Side-chain swaps in a minibinder against a Hanseniaspora ferroxidase

The starting design is a 79-residue minibinder whose two helices lie against an acidic, helical face of a Hanseniaspora ferroxidase. All structures and binding effects described here are computed, not measured in a laboratory.

Target sequence: MMLKTFRLTSAKHLLNRTNYNNVIKSQFHVKPVYKNKISAATSGVSIPKHILNLNPDLYDKKANLFLEDLTDQLETLSEDDPSFISSVDSAQGVVEFDLENVGTYVINKQPPNKQIWLSSPISGPFRFDYDSIKDNWISLRDENLDLLDHLNKEIKESSNNKYNLDF

Starting design: SLTPEEEREAAEMTEALFERLRKRLERLARLKRRLKESEDDPAEREKLRARIRDAYERLEKLFEKMERFFAEVAEAMAQ

Co-folded model of the target and the binder:
């Protein structure tokens, strides 16, 4: 008797409370932490025309798709192993996730620059441009380092090659 | 009946289960939206359909876990 009533009433009440708390948490935002030093190699790098002239609407579409694929993979990993990824939050063009015993990653859109910015607790800050020819996000300052490859390197290293991102 | 500590632990688990439910429902909503927006990309659609099946499977498992947990709480409260 009380078993059915308790389950139904408690679930409905808690769904409403959880939804409210979730809206509050989704307002996370983090300013990237930068080293103040600009490398001479970055100053001298020629920016390919297809990156320089990237259409803002294409930028926004591709950045959103990247962050959505990233979120899907991270949420799946967190569900499968909360002791590895303990938290994933995604809102308003920002993805934040915690690698247990490593630290907090922040990946965000930066629309004025048509970039994705990464703050890694392991490797620090990066800025990635969209390469519409290769369909990937690259750091011109870091010899065209690919964003997904870099994230995968750090996830593999932090999990003894147990986990990777696949998208 | 539950001790105050047991009530606190049950409340914490309840909140965690509903937070997980919210995230899984949001994931499913994103995947369905992307499927609707990908009419001209067969490879993307196949990927999205697989992820949607996984999202439904995870939701089903979560509902089963929640049902077991709430049955345990109700049984303990009846003692």
């Amino acid at each position: 008797m009380m078993l059915k009533t308790f389950r139904l009433t408690s679930a409905k009440h808690l769904l409403n409370r959880t939804n409210y708390n979730n809206v509050i948490k989704s307002q996370f935002h983090v300013k990237p932490v930068y080293k103040n030093k600009i490398s001479a190699a970055t100053s001298g790098v020629s920016i390919p025309k297809h990156i320089l002239n990237l259409n803002p609407d294409l930028y926004d579409k591709k950045a959103n798709l990247f962050l959505e694929d990233l979120t899907d993979q991270l949420e799946t990993l967190s569900e499968d192993d909360p002791s590895f990824i303990s938290s994933v939050d995604s809102a308003q063009g920002v993805v934040e996730f915690d690698l247990e015993n490593v630290g907090t990653y922040v990946i965000n859109k930066q629309p004025p620059n048509k970039q994705i910015w990464l703050s890694s607790p392991i490797s620090g800050p990066f800025r990635f441009d969209y390469d519409s020819i290769k369909d990937n996000w690259i750091s011109l300052r870091d010899e065209n380092l690919d964003l997904l490859d870099h994230l995968n390197k750090e996830i593999k290293e932090s999990s003894n090659n147990k986990y990777n991102l696949d998208f | 009946s539950l001790t105050p500590e047991e009530e606190r632990e049950a409340a914490e688990m309840t909140e965690a289960l509903f937070e997980r439910l919210r995230k899984r429902l949001e994931r499913l909503a994103r995947l369905k939206r992307r499927l609707k927006e990908s009419e001209d990309d067969p490879a993307e659609r196949e990927k999205l359909r697989a992820r949607i099946r996984d999202a439904y499977e995870r939701l089903e498992k979560l509902f089963e876990k929640m049902e077991r947990f709430f049955a345990e709480v109700a049984e303990a409260m009846a003692q």

On the binder's first helix, Arg24 forms a salt bridge with target Glu79, Arg27 with Asp72, Arg30 with Glu75, Arg33 with Glu68, and Arg34 with Glu68 and Asp69. On the second, Lys47 pairs with target Asp69, Arg51 with Asp69 and Asp72, and Arg58 with Glu79 and Asp80. Binder Lys23 hydrogen-bonds to the backbone of target Val88. Binder Phe18 rests against target Leu14, Val73 and Met77 against Phe6, and Ala74 against Leu3.

Every swap is in the binder. Each mutant is built on and compared with the working design, the best so far.

With Phe18 to Asp, Leu21 to Asp, Arg27 to Tyr and Glu67 to Ser in place, predicted binding falls sharply. No reliable placement emerges. Tyrosine cannot reproduce the salt bridge to target Asp72, and aspartate is a poor partner for target Leu14, so either swap could contribute.

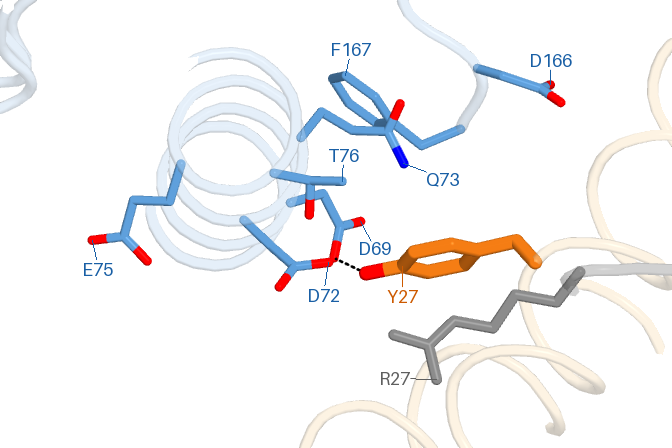
Arg27 to Tyr near target Asp72, Glu75 and Thr76, with the old side chain gray, the new one orange and target residues blue. These views use one predicted model apiece and draw its polar contacts as dashes; the text counts only contacts that most of the models share.

Swapping in Glu19 to Phe, Leu31 to Phe, Arg58 to Tyr and Glu67 to Ser is expected to leave a much weaker binder. Its position on the target is uncertain. Losing the charge that pairs Arg58 with target Glu79 and Asp80 is a plausible cause, though not an isolated one.

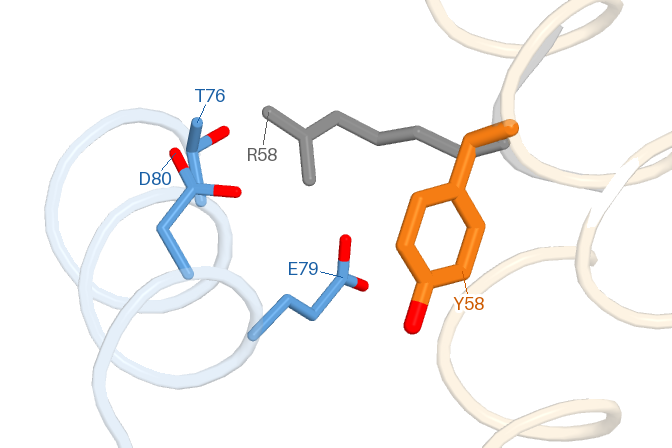
Arg58 to Tyr, laid onto the earlier pose, near target Thr76, Glu79 and Asp80.

If we introduce Leu21 to Phe, Leu31 to Val, Glu67 to Ala and Ala74 to Val, we see looser predicted binding. The binder sits differently, losing the contact of Ala74 with target Leu3 and the faint one of Glu67 with target Arg7. Val31, like the leucine, only grazes target Asp72, and position 21 still has no steady partner.

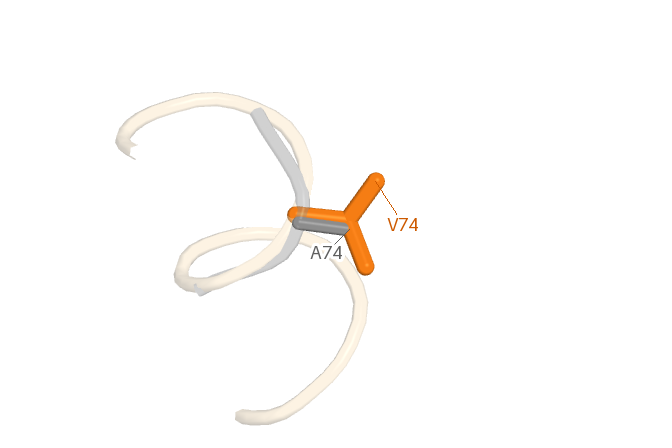
Ala74 to Val, with the old binder laid onto the new pose.

With Leu31 to Asn and Glu72 to Gln in place, computed binding drops steeply. The complex is too uncertain to interpret. Leu31 only brushes target Asp72 and binder Glu72 has no steady contact, so the old contacts do not explain the drop.

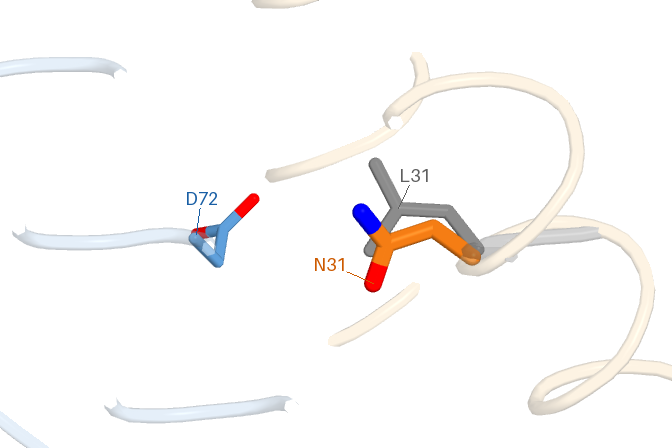
Leu31 to Asn, laid onto the earlier pose, near target Asp72.

Swapping in Glu19 to Met, Arg30 to Gln, Leu31 to Ala and Arg34 to Leu leaves a far weaker binder in the prediction. It finds no dependable orientation. Neutral replacements for the arginines cannot form salt bridges with target Glu75, Glu68 and Asp69, which probably contributes.

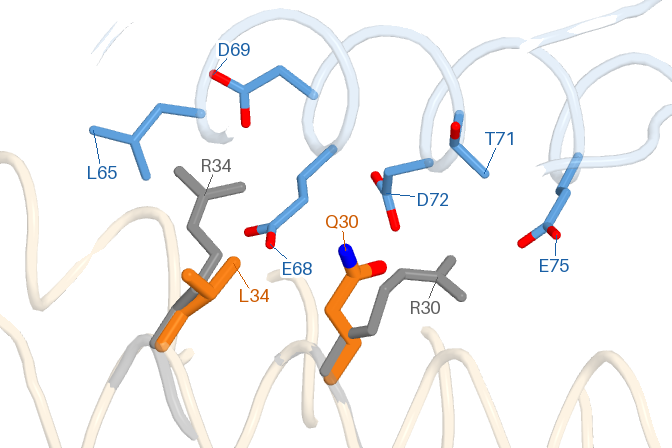
Arg34 to Leu and Arg30 to Gln, laid onto the earlier pose, near target Leu65, Glu68, Asp69 and Glu75.

If we introduce Arg34 to Gln and Lys47 to Arg, modelled binding is much looser. The placement is again unresolved. Position 47 stays positive, so suspicion falls on losing Arg34, whose long chain lies against target Leu65 while its charged tip pairs with Glu68 and Asp69.

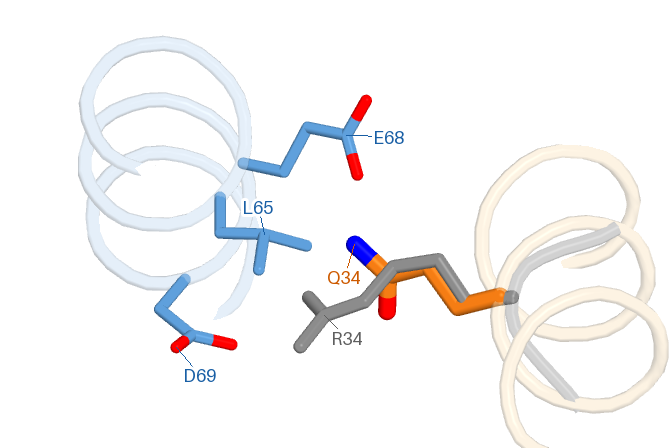
Arg34 to Gln, laid onto the earlier pose, near target Leu65, Glu68 and Asp69.

With Phe18 to Tyr and Arg51 to Tyr in place, predicted binding falls a long way. No trustworthy complex results. The first swap adds a hydroxyl to the ring beside target Leu14. The second removes the charge bridging target Asp69 and Asp72 and seems the likelier cause.

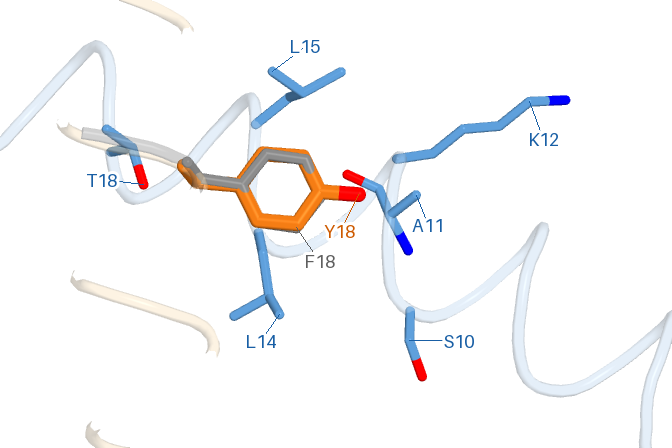
Phe18 to Tyr, laid onto the earlier pose, near target Leu14 and Leu15.

Swapping in Arg68 to Glu and Glu72 to Gln is predicted to give a stronger binder. The pose shifts, but neither binder position touches the target steadily before or after, so direct contacts do not account for the gain. This mutant becomes the working design.

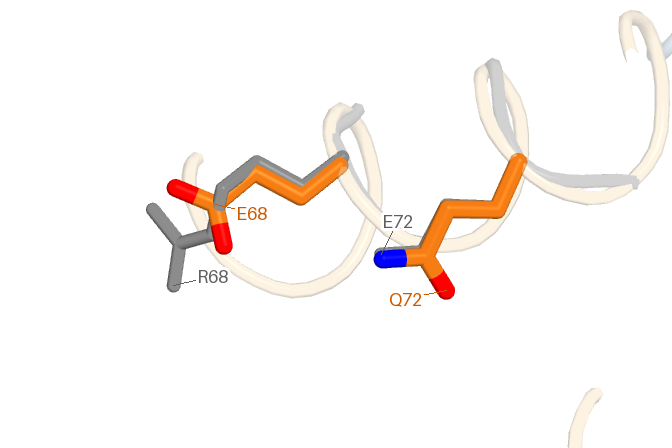
Arg68 to Glu and Glu72 to Gln, with the old binder laid onto the new pose.

If we introduce Arg22 to Lys and Leu31 to His, computed binding holds about steady. In a different pose, His31 presses against target Asp72, which the leucine only skims, while position 22 remains without a partner. The closer contact brings no clear benefit, and neither swap is kept.

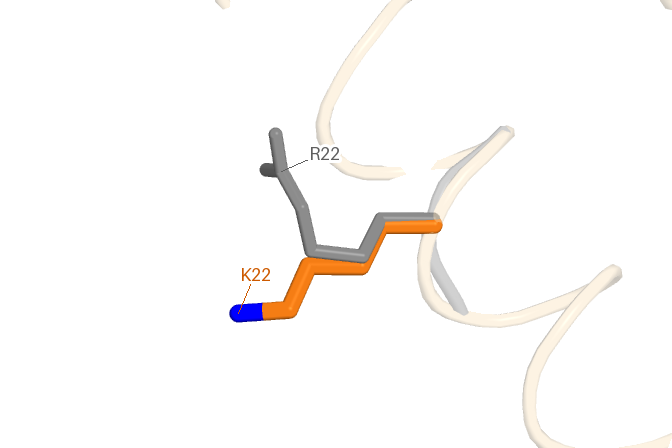
Arg22 to Lys, with the old binder laid onto the new pose.

With Arg22 to Tyr and Arg33 to Asn in place, predicted binding falls. As the binder shifts, Tyr22 meets target Leu15, Thr14 meets Phe6 and Arg58 settles against Thr76. However, Asn33 loses the salt bridge to target Glu68, and Lys23 its hydrogen bond to Val88. The new packing apparently does not repay these losses.

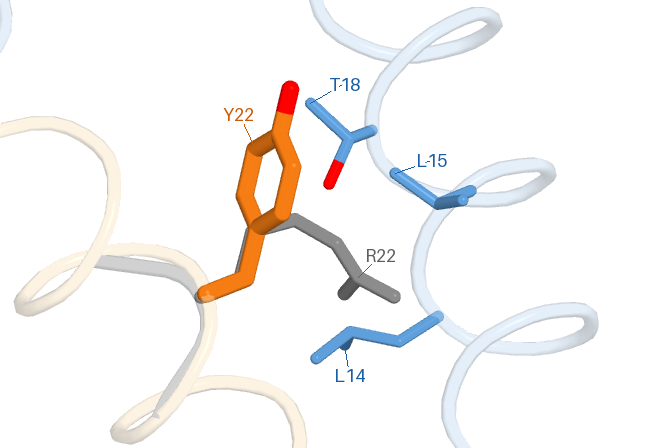
Arg22 to Tyr near target Leu14, Leu15 and Thr18, with the old binder laid onto the new pose.

Swapping in Lys47 to His and Ala71 to Glu is expected to weaken binding greatly. The pose moves, and histidine, shorter and mostly uncharged, does not keep the salt bridge to target Asp69. Binder Glu71 finds no partner, although its negative charge may also be unwelcome near an acidic target.

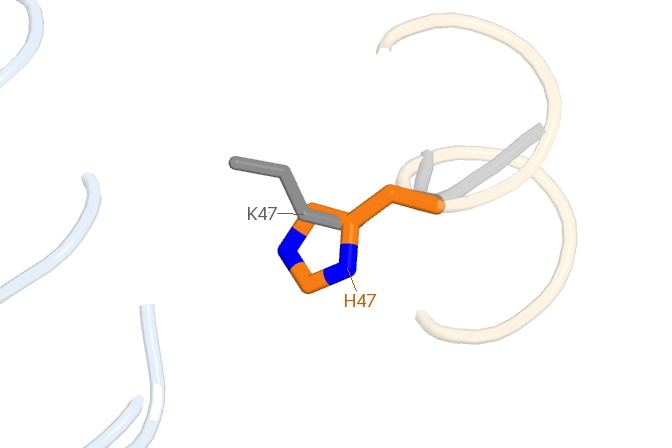
Lys47 to His, with the old binder laid onto the new pose.

If we introduce Glu19 to Phe and Leu31 to Asn, we see tighter predicted binding. Phe19 rests against target Tyr20, where the glutamate has no contact, and the amide of Asn31 hydrogen-bonds to target Asp72. In the shifted pose, binder Lys23 gains a salt bridge to target Glu75, Arg51 lies against Asp69 and Arg58 against Thr76. This mutant becomes the working design. Both swaps appear in earlier, much poorer mutants, Asn31 even alongside Gln72, so their value seems to depend on the surrounding sequence.

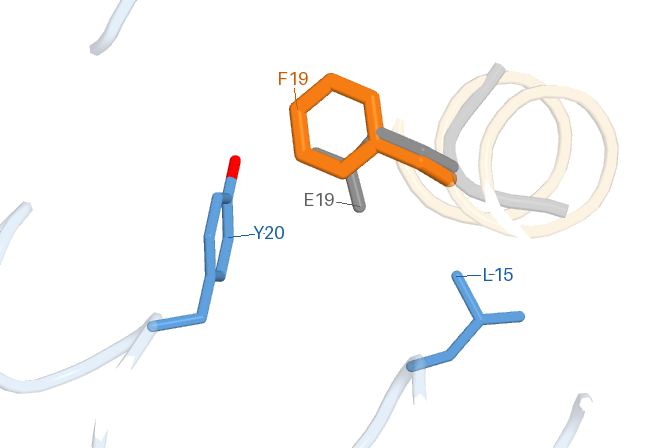
Glu19 to Phe near target Leu15 and Tyr20, with the old binder laid onto the new pose.

With Phe19 to Thr, Arg30 to Lys, Arg34 to Leu and Glu39 to Asp in place, modelled binding falls sharply. No credible placement remains. The swaps remove the ring that meets target Tyr20 and alter the partners of target Glu75 and Lys61. They also remove the charge facing target Glu68 and Asp69, a feature shared by all the mutants at position 34.

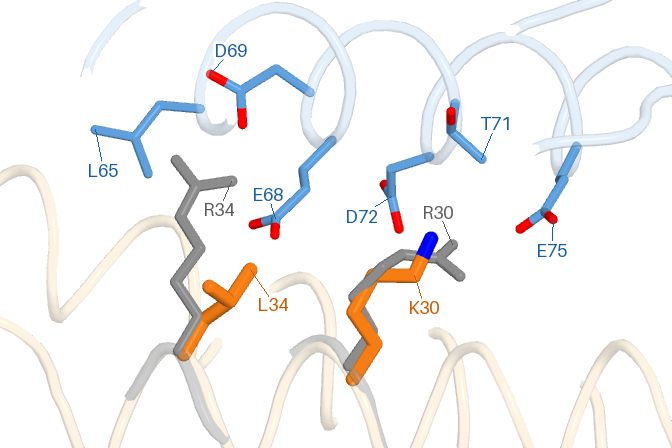
Arg30 to Lys and Arg34 to Leu, laid onto the earlier pose, near target Leu65, Glu68, Asp69 and Glu75.

Swapping in Glu6 to Gln, Ala16 to Lys, Glu64 to Ile and Lys65 to Glu leaves a stronger binder by prediction. None of these positions contacts the target steadily, before or after. The benefit may be indirect, since a shift in pose brings binder Arg27 against target Asp72 and Thr76. All four swaps join the working design.

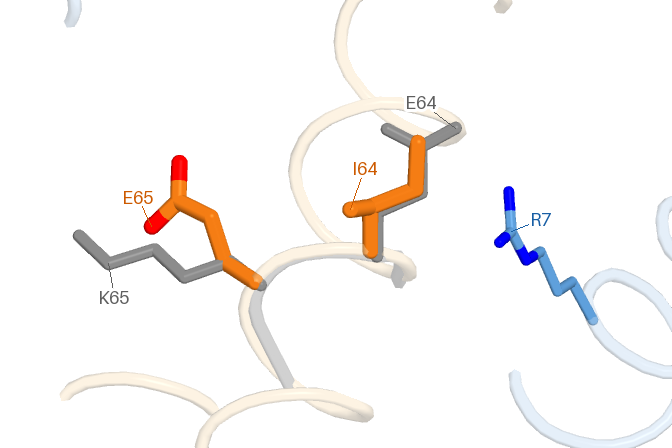
Glu64 to Ile and Lys65 to Glu near target Arg7, with the old binder laid onto the new pose.

If we introduce Phe18 to Ile and Asn31 to Ser, predicted binding is far looser. By now position 18 has no steady contact with either side chain. The shorter Ser31 loses the hydrogen bond to target Asp72, and binder Arg27 and Arg58 slip off target Thr76. These losses offer a possible explanation.

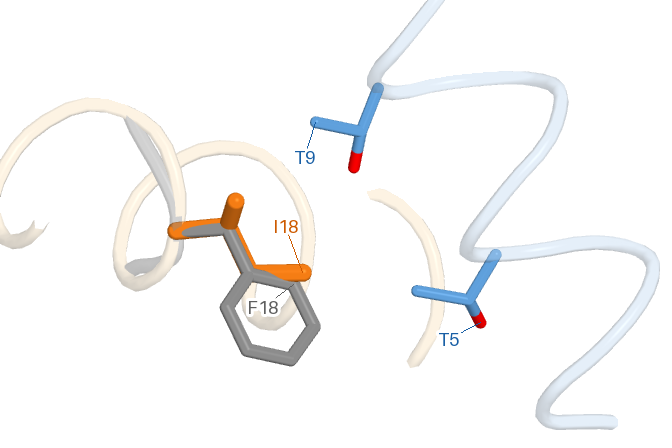
Phe18 to Ile near target Thr5 and Thr9, with the old binder laid onto the new pose.

With Glu26 to Asp, Arg58 to Glu, Glu60 to Arg and Glu67 to Lys in place, computed binding drops heavily. The binder sits differently, and Glu58 puts a negative charge near target Glu79 in place of salt bridges to Glu79 and Asp80. Repulsion probably compounds that loss. The other new side chains make no steady contact, and position 67 stops grazing target Arg7.

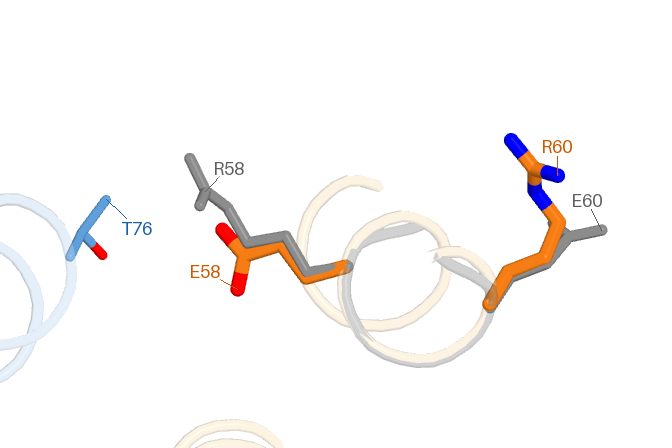
Arg58 to Glu and Glu60 to Arg near target Thr76, with the old binder laid onto the new pose.

Swapping in Arg24 to Leu and Ile64 to Glu is predicted to leave a much weaker binder. In the changed pose, Leu24 keeps neither the packing nor the salt bridge with target Glu79, which may explain the decline. Binder Glu64 gains only a glancing contact with target Arg127.

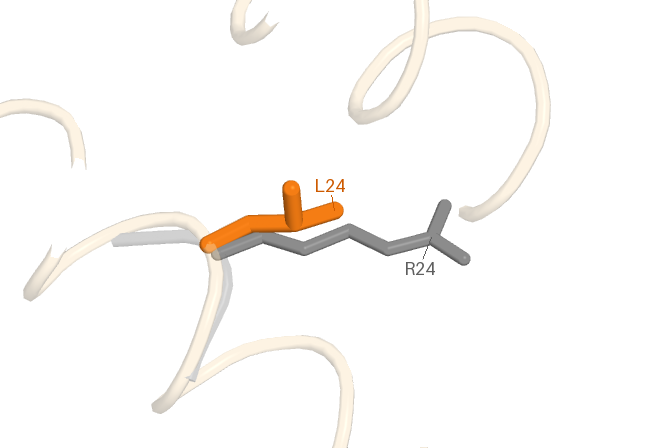
Arg24 to Leu, with the old binder laid onto the new pose.

If we introduce Arg33 to Glu and Arg51 to Asp, we see much looser modelled binding. The binder has no well-defined position. Both swaps put acids where arginines pair with target Glu68, Asp69 and Asp72, presumably turning attraction into repulsion.

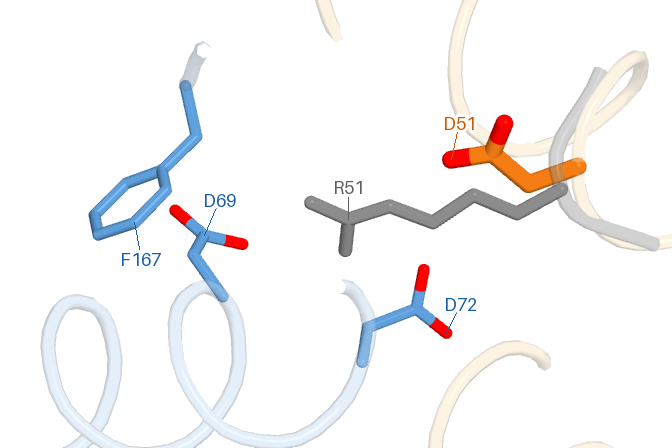
Arg51 to Asp, laid onto the earlier pose, near target Asp69, Asp72 and Phe167.

The best design overall is the last working design, carrying Gln6, Lys16, Phe19, Asn31, Ile64, Glu65, Glu68 and Gln72. Its interface is confidently modelled, and its predicted binding is far better than the starting design's.

Final design: SLTPEQEREAAEMTEKLFFRLRKRLERLARNKRRLKESEDDPAEREKLRARIRDAYERLEKLFIEMEEFFAQVAEAMAQ

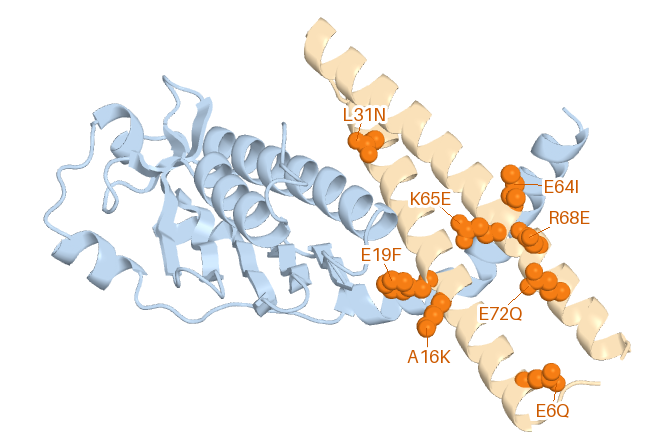
The final complex, with the target pale blue, the binder pale orange and side chains that differ from the start as orange spheres.

The predictions favor long, positively charged side chains along the target's acidic face. Binder Arg33, Arg34, Lys47 and Arg51 cover target Glu68 and Asp69, while Arg27 and Arg51 meet Asp72. Binder Lys23 and Arg30 pair with target Glu75, and Arg24 and Arg58 cover Glu79 and Asp80. The arginines also supply packing, including against target Leu65 and Thr76. In the final sequence context, asparagine suits binder position 31, where it hydrogen-bonds to target Asp72.

Hydrophobic contacts from binder Phe18, Phe19 and the end of the second helix are not among the main final contacts, and swaps away from the interface can help for less clear reasons. What the predictions most consistently disfavor is replacing an interface arginine or lysine with a neutral or acidic residue, although every mutant combines swaps and no single one is proven responsible.